A phenylalanine lies among the β-strands of this target, a lipoprotein from Gammaproteobacteria, sharing the site with aliphatic side chains, a glutamate and several arginines. The binder is a 121-residue nanobody (VHH).

Target sequence, possibly one domain of the protein: MERRAFTSLLCLMLLGFQAQASSTYRCNSRLVSLEATTTEVRSKCGEPASSSLVGYKEVIDDYGYRQEVAVEEWIYGPNHGMLHFLRFEGSRLRGIRSRRGN

Starting nanobody: QVQLQESGGGLVQPGGSLRLSCAASGRTFGILIMSWFRQAPGKEREFVAVAIVGSGRTFYADSVQGRFTVSRDDAKNTVYLQMNSLKPEDTAVYYCAIERASLSGSYDEYWGQGTQVTVSS

Structure prediction before any mutation:
């Protein structure tokens, strides 16, 4: 079963949520938001438990030219049983997803 | 795009040990975590253990803490579950699962077919 097929279980069996998307990540008393740089996130939240290169993505710059940017996934946690996945494109935070590790 | 092959299940007496294996093959780039779940007859699937790829960090359900150990062989893309001090309550089908990040920003989840573990005297 692909991940998209599992969304059909939303109304019945979403016990132990797969994941929740959000626009902010709180590390203790600090907050990072989408578009934060890797430097800002590392400065506020410390080193992630893991960082992985996912691949490269083509984007169109302000002049219409194709550029390649690295796509990275950082994992924070477990924090109180939660794993936090921060997705970076070209060193900018583009996605935040959290789910229970347990 | 990712195939998971579990092995190592079987019948064992209480107090015994088993080691489960789950080998990932296919498009394994971008795997973030590898996990074990189990499902006993008539029950909902429950979390057992997780290994975070790259860091060596692991996390366990309370019911198996101290008895089960998850580990990973990076060269083989294989995760293991060492199960010690087995109890009849550990009887279940054990599933390996992974989460993989995609370039589109979605996350793909893959599951193995499961391997039966039976603990009975």
């Amino acid at each position: 079963m692909e991940r998209r097929a599992f969304t059909s279980l939303l109304c019945l069996m979403l016990l132990g949520f797969q994941a929740q998307a959000s626009s902010t990540y709180r590390c203790n008393s600090r907050l990072v938001s989408l578009e934060a740089t890797t430097t800002e996130v590392r400065s506020k939240c410390g080193e992630p438990a893991s960082s992985s290169l996912v691949g490269y993505k083509e984007v169109i710059d302000d002049y219409g030219y194709r550029q390649e940017v690295a796509v990275e996934e950082w994992i924070y946690g477990p924090n109180h049983g939660m794993l936090h996945f921060l997705r970076f494109e070209g060193s900018r935070l583009r996605g935040i997803r959290s789910r229970r590790g347990n | 795009q990712v195939q998971l092959q579990e092995s190592g299940g079987g019948l064992v007496q209480p107090g015994g040990s088993l080691r489960l294996s789950c080998a990932a093959s296919g498009r394994t780039f971008g795997i973030l975590i590898m996990s074990w779940f189990r499902q006993a007859p008539g029950k909902e699937r429950e979390f057992v253990a997780v290994a975070i790829v790259g860091s060596g960090r692991t996390f366990y359900a309370d019911s198996v803490q101290g008895r089960f150990t998850v580990s990973r062989d990076d060269a083989k893309n294989t995760v293991y579950l060492q199960m010690n001090s087995l109890k009849p309550e550990d009887t279940a089908v054990y599933y390996c699962a992974i989460e993989r990040a995609s370039l589109s920003g979605s996350y793909d989840e893959y599951w193995g077919q499961g391997t039966q573990v039976t603990v009975s005297s």

Every structure and every effect on binding here comes from computer prediction, and none is measured. Residues are numbered sequentially along each chain, not by an antibody scheme. Each mutant is made from and compared with the working design, the best so far, which at first is the starting nanobody.

Binder Phe59, in CDR2, rests against target Pro78. What does F59Y do?

Result: Predicted binding is about the same, and the working design stays. Tyr59 keeps the proline contact and adds a hydrogen bond to the backbone of target Gly77. Such a bond may do little more than replace one to water.

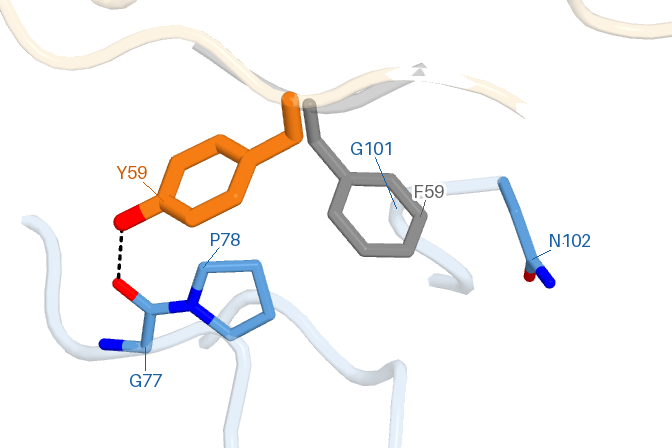
F59Y beside target Gly77, Pro78, Gly101 and Asn102, with the old side chain gray, the new one orange and the target's residues blue. These views use one predicted model apiece and draw its polar contacts as dashes; the discussion ignores those that don't recur across predictions.

In the binder, CDR1's Phe29 lies on target Leu53 and Val54, while CDR3's Leu103 meets target Val54, Gly55, Tyr56 and Val71. How does F29A/L103Y fare?

Result: It is a far poorer predicted binder and is dropped. The model finds no reliable placement for it. Removing a ring at 29 could cost hydrophobic contact, and adding one at 103 could crowd the strand, but the two effects cannot be separated.

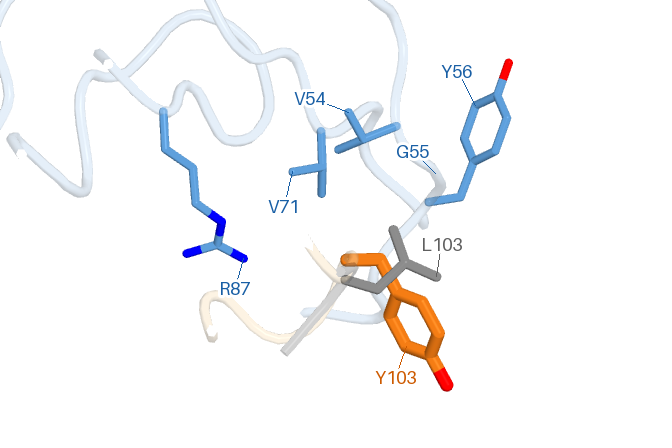
L103Y with target Val54, Gly55, Tyr56, Val71 and Arg87.

Binder Leu32, in CDR1, sits against target Glu73 and Phe85. What follows from L32V?

Result: Computed binding goes down sharply, no convincing complex forms, and leucine stays. Valine is also hydrophobic, but it is shorter and branches next to the backbone, so it probably cannot reach Phe85 as leucine does.

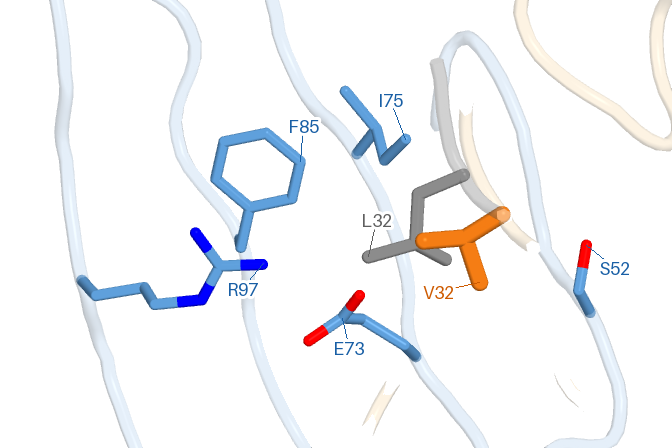
L32V among target Ser52, Glu73, Ile75, Phe85 and Arg97.

Next in CDR1, binder Ile33 only grazes target Ile75, Leu83 and Arg99. What is the effect of I33P?

Result: The predicted effect is strongly negative, with no dependable binding position, so the change is rejected. Proline replaces a branched side chain with a compact ring and removes a backbone NH. Either could upset the way CDR1 sits over this hydrophobic patch.

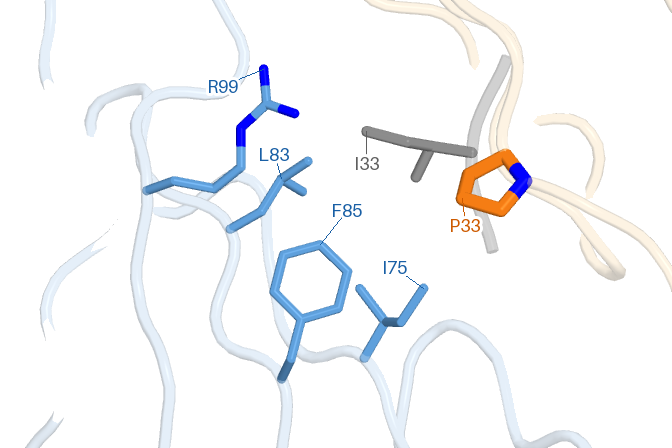
I33P laid onto the earlier design's pose, near target Ile75, Leu83, Phe85 and Arg99.

In CDR3, binder Glu99 forms salt bridges with target Arg97 and Arg99, and binder Leu103 covers target Val54 to Tyr56 and Val71. What happens with E99D/L103G?

Result: This mutant is predicted to bind much more tightly and becomes the working design. Asp99 pairs with target Arg99, and Gly103 forms a backbone-to-backbone hydrogen bond with target Val54. The nanobody shifts: its Ser55 bonds to the backbone of target Ala49, and its Ala101 meets target Glu73, which binder Tyr107 leaves. Glycine may let the loop approach the strand more closely, though neither change can be credited alone.

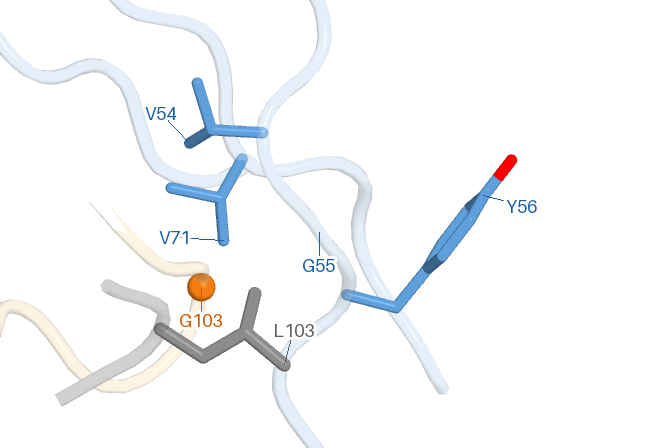
L103G alongside target Val54, Gly55, Tyr56 and Val71.

Binder Phe59 lies on target Pro78, and binder Gly103 bonds to the backbone of target Val54. Where does F59S/G103Y lead?

Result: The pair is predicted to impair binding severely and is set aside, with no trustworthy complex to inspect. Serine gives up the ring against the proline, while tyrosine puts bulk where the loop hugs the strand. Both mutants with Tyr103 so far carry another change, so tyrosine is only a suspect.

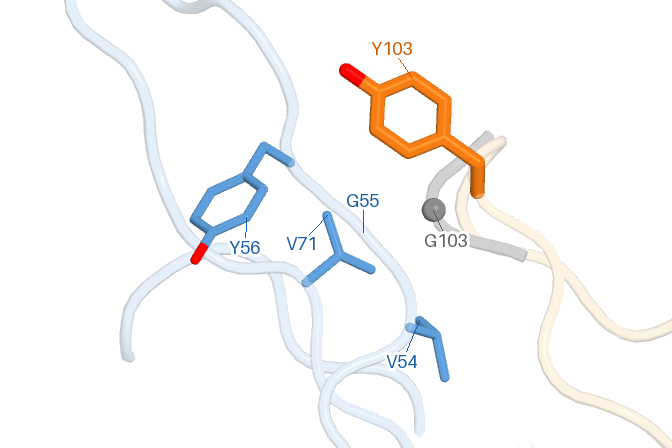
G103Y with target Val54, Gly55, Tyr56 and Val71.

Binder Arg57, in CDR2, leans on target Ala49. How does R57K compare?

Result: Computed binding is essentially unchanged, so arginine is retained. Lysine makes the same contact, suggesting that either long side chain serves. Elsewhere, binder Arg45 and Trp111 come against target Phe17, with no evident benefit.

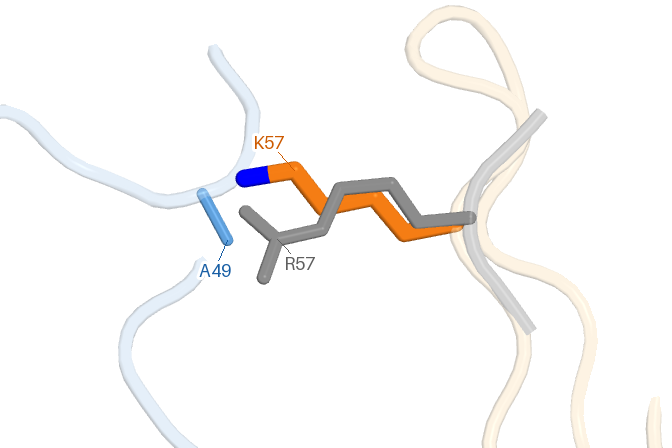
R57K at target Ala49, with the old binder laid onto the new pose.

In the working design, binder Ile33 now nestles against target Leu83 and Phe85. What does I33A bring?

Result: Computed binding goes down steeply, and Ile33 stays. Alanine scarcely reaches Leu83, and the nanobody moves. Its Phe47 and Val50 find target Pro78, but its Phe29 leaves target Val54 and its Val53 loses a backbone hydrogen bond to target Ser50. Together with the proline mutant, this suggests that isoleucine's hydrophobic bulk helps seat the binder.

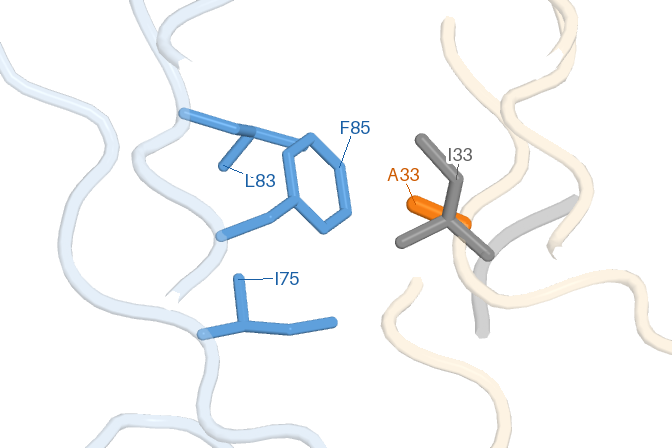
I33A facing target Ile75, Leu83 and Phe85.

Binder Ile52, in CDR2, touches target Ile75. What comes of I52L?

Result: The change is predicted to improve binding and joins the working design. Leu52 reaches target Ala49 and Ser50 as well as Ile75. The backbone hydrogen bond to Ser50 passes from binder Val53 to binder Gly54 and Ser55, and binder Ile33 meets target Arg99, while binder Gly103 loses its bond to target Val54. Branching one carbon farther out may let CDR2 settle better against the strand.

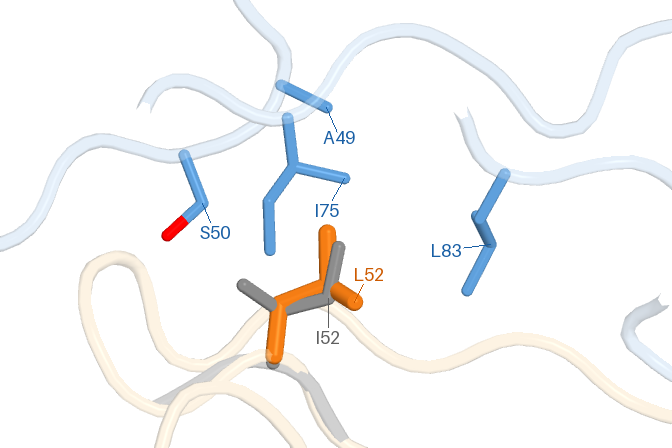
I52L near target Ala49, Ser50, Ile75 and Leu83, with the old binder laid onto the new pose.

Binder Tyr107, in CDR3, once again hydrogen-bonds to target Glu73 and lies against both it and target Arg97. How does Y107F turn out?

Result: It is a poorer predicted binder and is not kept. Phe107 contacts target Ala19, Arg97 and Arg99 but leaves Glu73, as does binder Ala101. Since only a hydroxyl is removed, its bond to the glutamate probably helps position the ring.

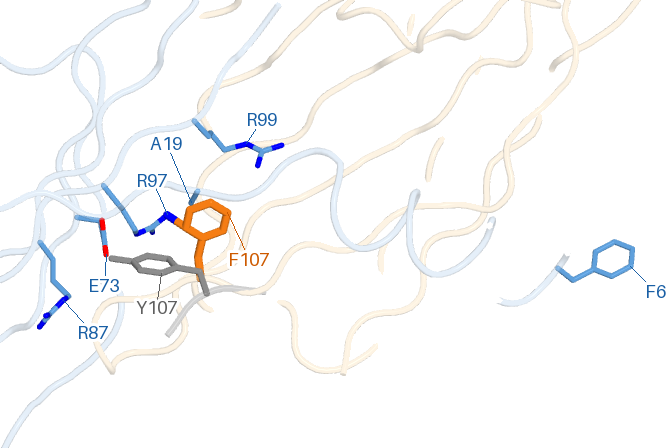
Y107F among target Phe6, Ala19, Glu73, Arg87, Arg97 and Arg99.

Binder Leu32 still rests on target Glu73 and Phe85. What about L32A?

Result: The predicted effect is heavily negative, the model cannot place the nanobody with confidence, and the mutant is discarded. Alanine, like valine, shortens the side chain, which supports the idea that this position needs leucine's reach.

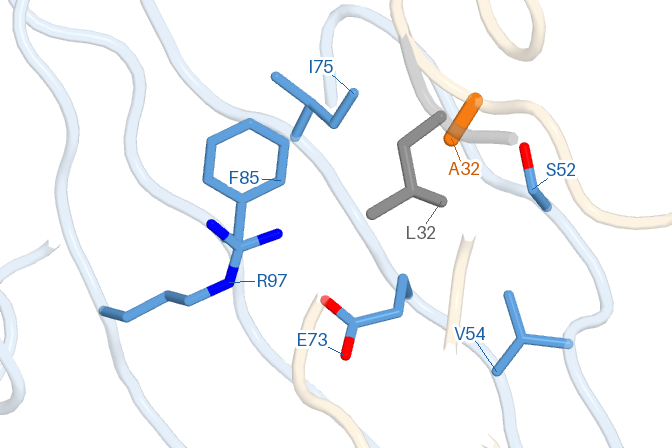
L32A laid onto the earlier design's pose, with target Ser52, Val54, Glu73, Ile75, Phe85 and Arg97.

Binder Gly30, in CDR1, just brushes target Val54. What does G30P do?

Result: The mutant is predicted to bind far more weakly, so glycine remains. Pro30 does press on Val54, and binder Val53 gains contacts with target Ser50 and Ser52. However, binder Phe29 comes off target Leu53 and Val54, and binder Leu52 leaves target Ala49. The rigid proline seems to reshape the loop, gaining a small contact at the expense of its aromatic neighbor's.

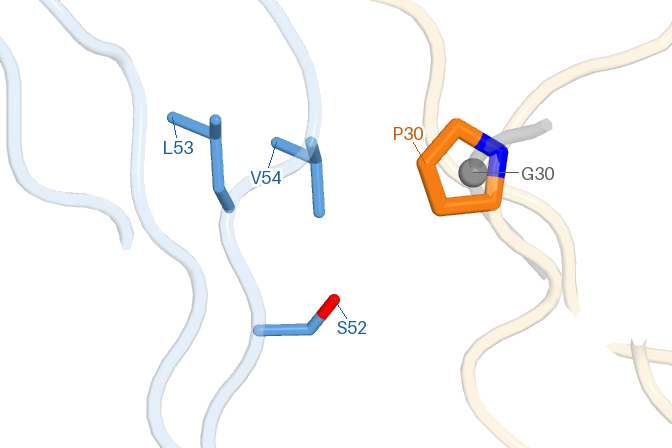
G30P beside target Ser52, Leu53 and Val54.

Binder Ile33 contacts target Leu83, Phe85 and Arg99, and binder Leu52 contacts target Ala49, Ser50 and Ile75. What is the outcome of I33W/L52I?

Result: Computed binding goes down a long way, with no credible complex, and neither change is adopted. Earlier designs dock with Ile52, so an oversized tryptophan is the likelier cause, although it is not tested alone.

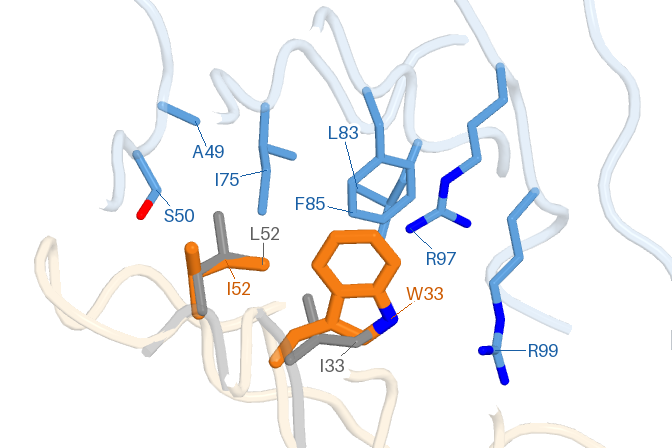
I33W/L52I laid onto the earlier design's pose, with target Ala49, Ser50, Ile75, Leu83, Phe85, Arg97 and Arg99.

Binder Tyr107 bonds to target Glu73 and rests on target Arg97. How does Y107M fare?

Result: It is predicted to impair binding, and tyrosine stays. Met107 lies against target Phe85 and Arg97, while binder Asp99 loses its salt bridge to Arg97 and binder Ile33 leaves target Arg99. Like phenylalanine, methionine has no hydroxyl to offer Glu73, and nonpolar contact apparently does not compensate.

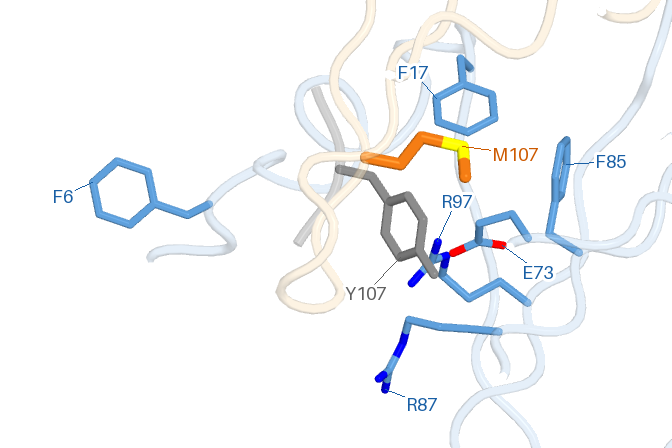
Y107M with target Phe6, Phe17, Glu73, Phe85, Arg87 and Arg97.

Along CDR3 from binder Tyr107, with its Glu73 and Arg97 contacts, binder Glu109 touches target Phe17 and forms a salt bridge with target Arg99. What follows from Y107R/E109W?

Result: This is a much poorer predicted binder, with no reliable placement, and it is dropped. Arg107 might pair with Glu73, but it brings positive charge toward the target's arginines just as Trp109 removes a negative one. Either change, or both, could be responsible.

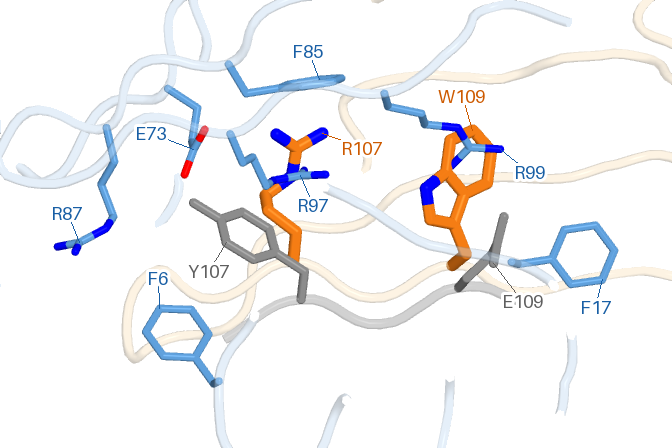
Y107R/E109W laid onto the earlier design's pose, with target Phe6, Phe17, Glu73, Phe85, Arg87, Arg97 and Arg99.

Binder Asp99 forms salt bridges with target Arg97 and Arg99. What happens with D99Y?

Result: The predicted effect is positive, and this mutant becomes the working design. Tyr99 gives up the salt bridges and lies against target Phe85 and Arg99. Binder Val53 gains contacts with target Ser50 and Ser52, while binder Leu52 leaves target Ala49 and Ile75 and binder Ile33 leaves target Arg99. A ring can suit both an aromatic neighbor and an arginine's flat end, which may outweigh charge pairing, especially as binder Glu109 still pairs with Arg99.

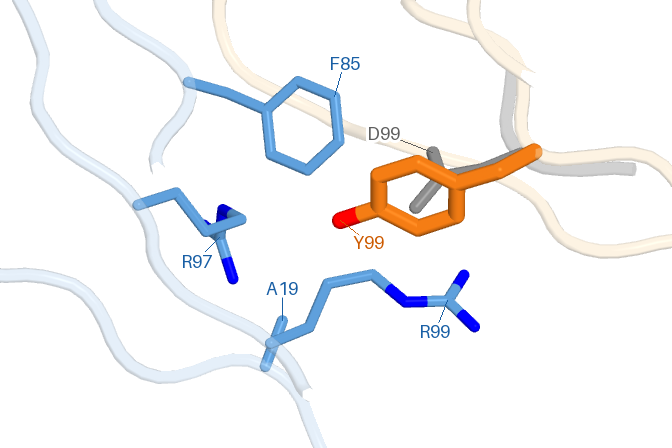
D99Y among target Ala19, Phe85, Arg97 and Arg99.

The best design overall therefore carries I52L/E99Y/L103G relative to the start. It is predicted to bind much more tightly, and its interface is modelled with confidence.

Final nanobody: QVQLQESGGGLVQPGGSLRLSCAASGRTFGILIMSWFRQAPGKEREFVAVALVGSGRTFYADSVQGRFTVSRDDAKNTVYLQMNSLKPEDTAVYYCAIYRASGSGSYDEYWGQGTQVTVSS

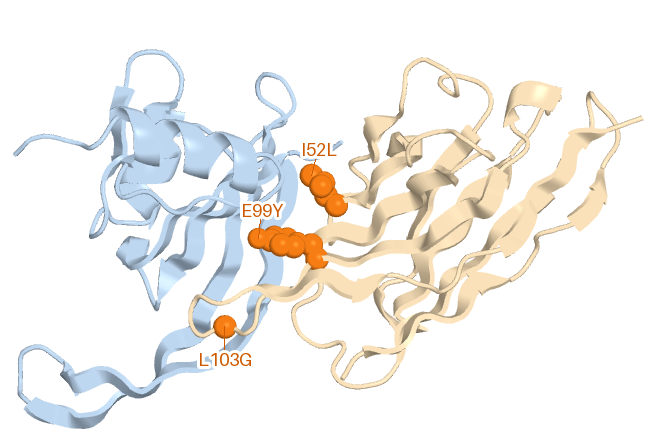
The whole final complex, with the target pale blue, the binder pale orange and the side chains that differ from the start as orange spheres.

For this target, the predictions favor close hydrophobic cover around its Phe85, supplied by the binder's Leu32, Ile33 and an aromatic Tyr99. They favor tyrosine at binder 107, whose hydroxyl reaches target Glu73, and leucine over isoleucine at binder 52, beside target Ser50. Near target Val54, the favored design keeps aromatic Phe29, flexible Gly30 and Gly103, though the benefit of Gly103 is never isolated. It also retains an acid at binder 109 facing target Arg99, a contact likewise untested alone. There is latitude at binder 57, for arginine or lysine, and at 59, for phenylalanine or tyrosine.

The predictions disfavor shorter side chains at binder 32 or 33, proline at 30 or 33, and loss of the hydroxyl at 107. On the weaker evidence of paired changes, they also caution against tryptophan at 33, tyrosine at 103, small residues at 29 or 59, and making CDR3 more positive beside the target's arginines.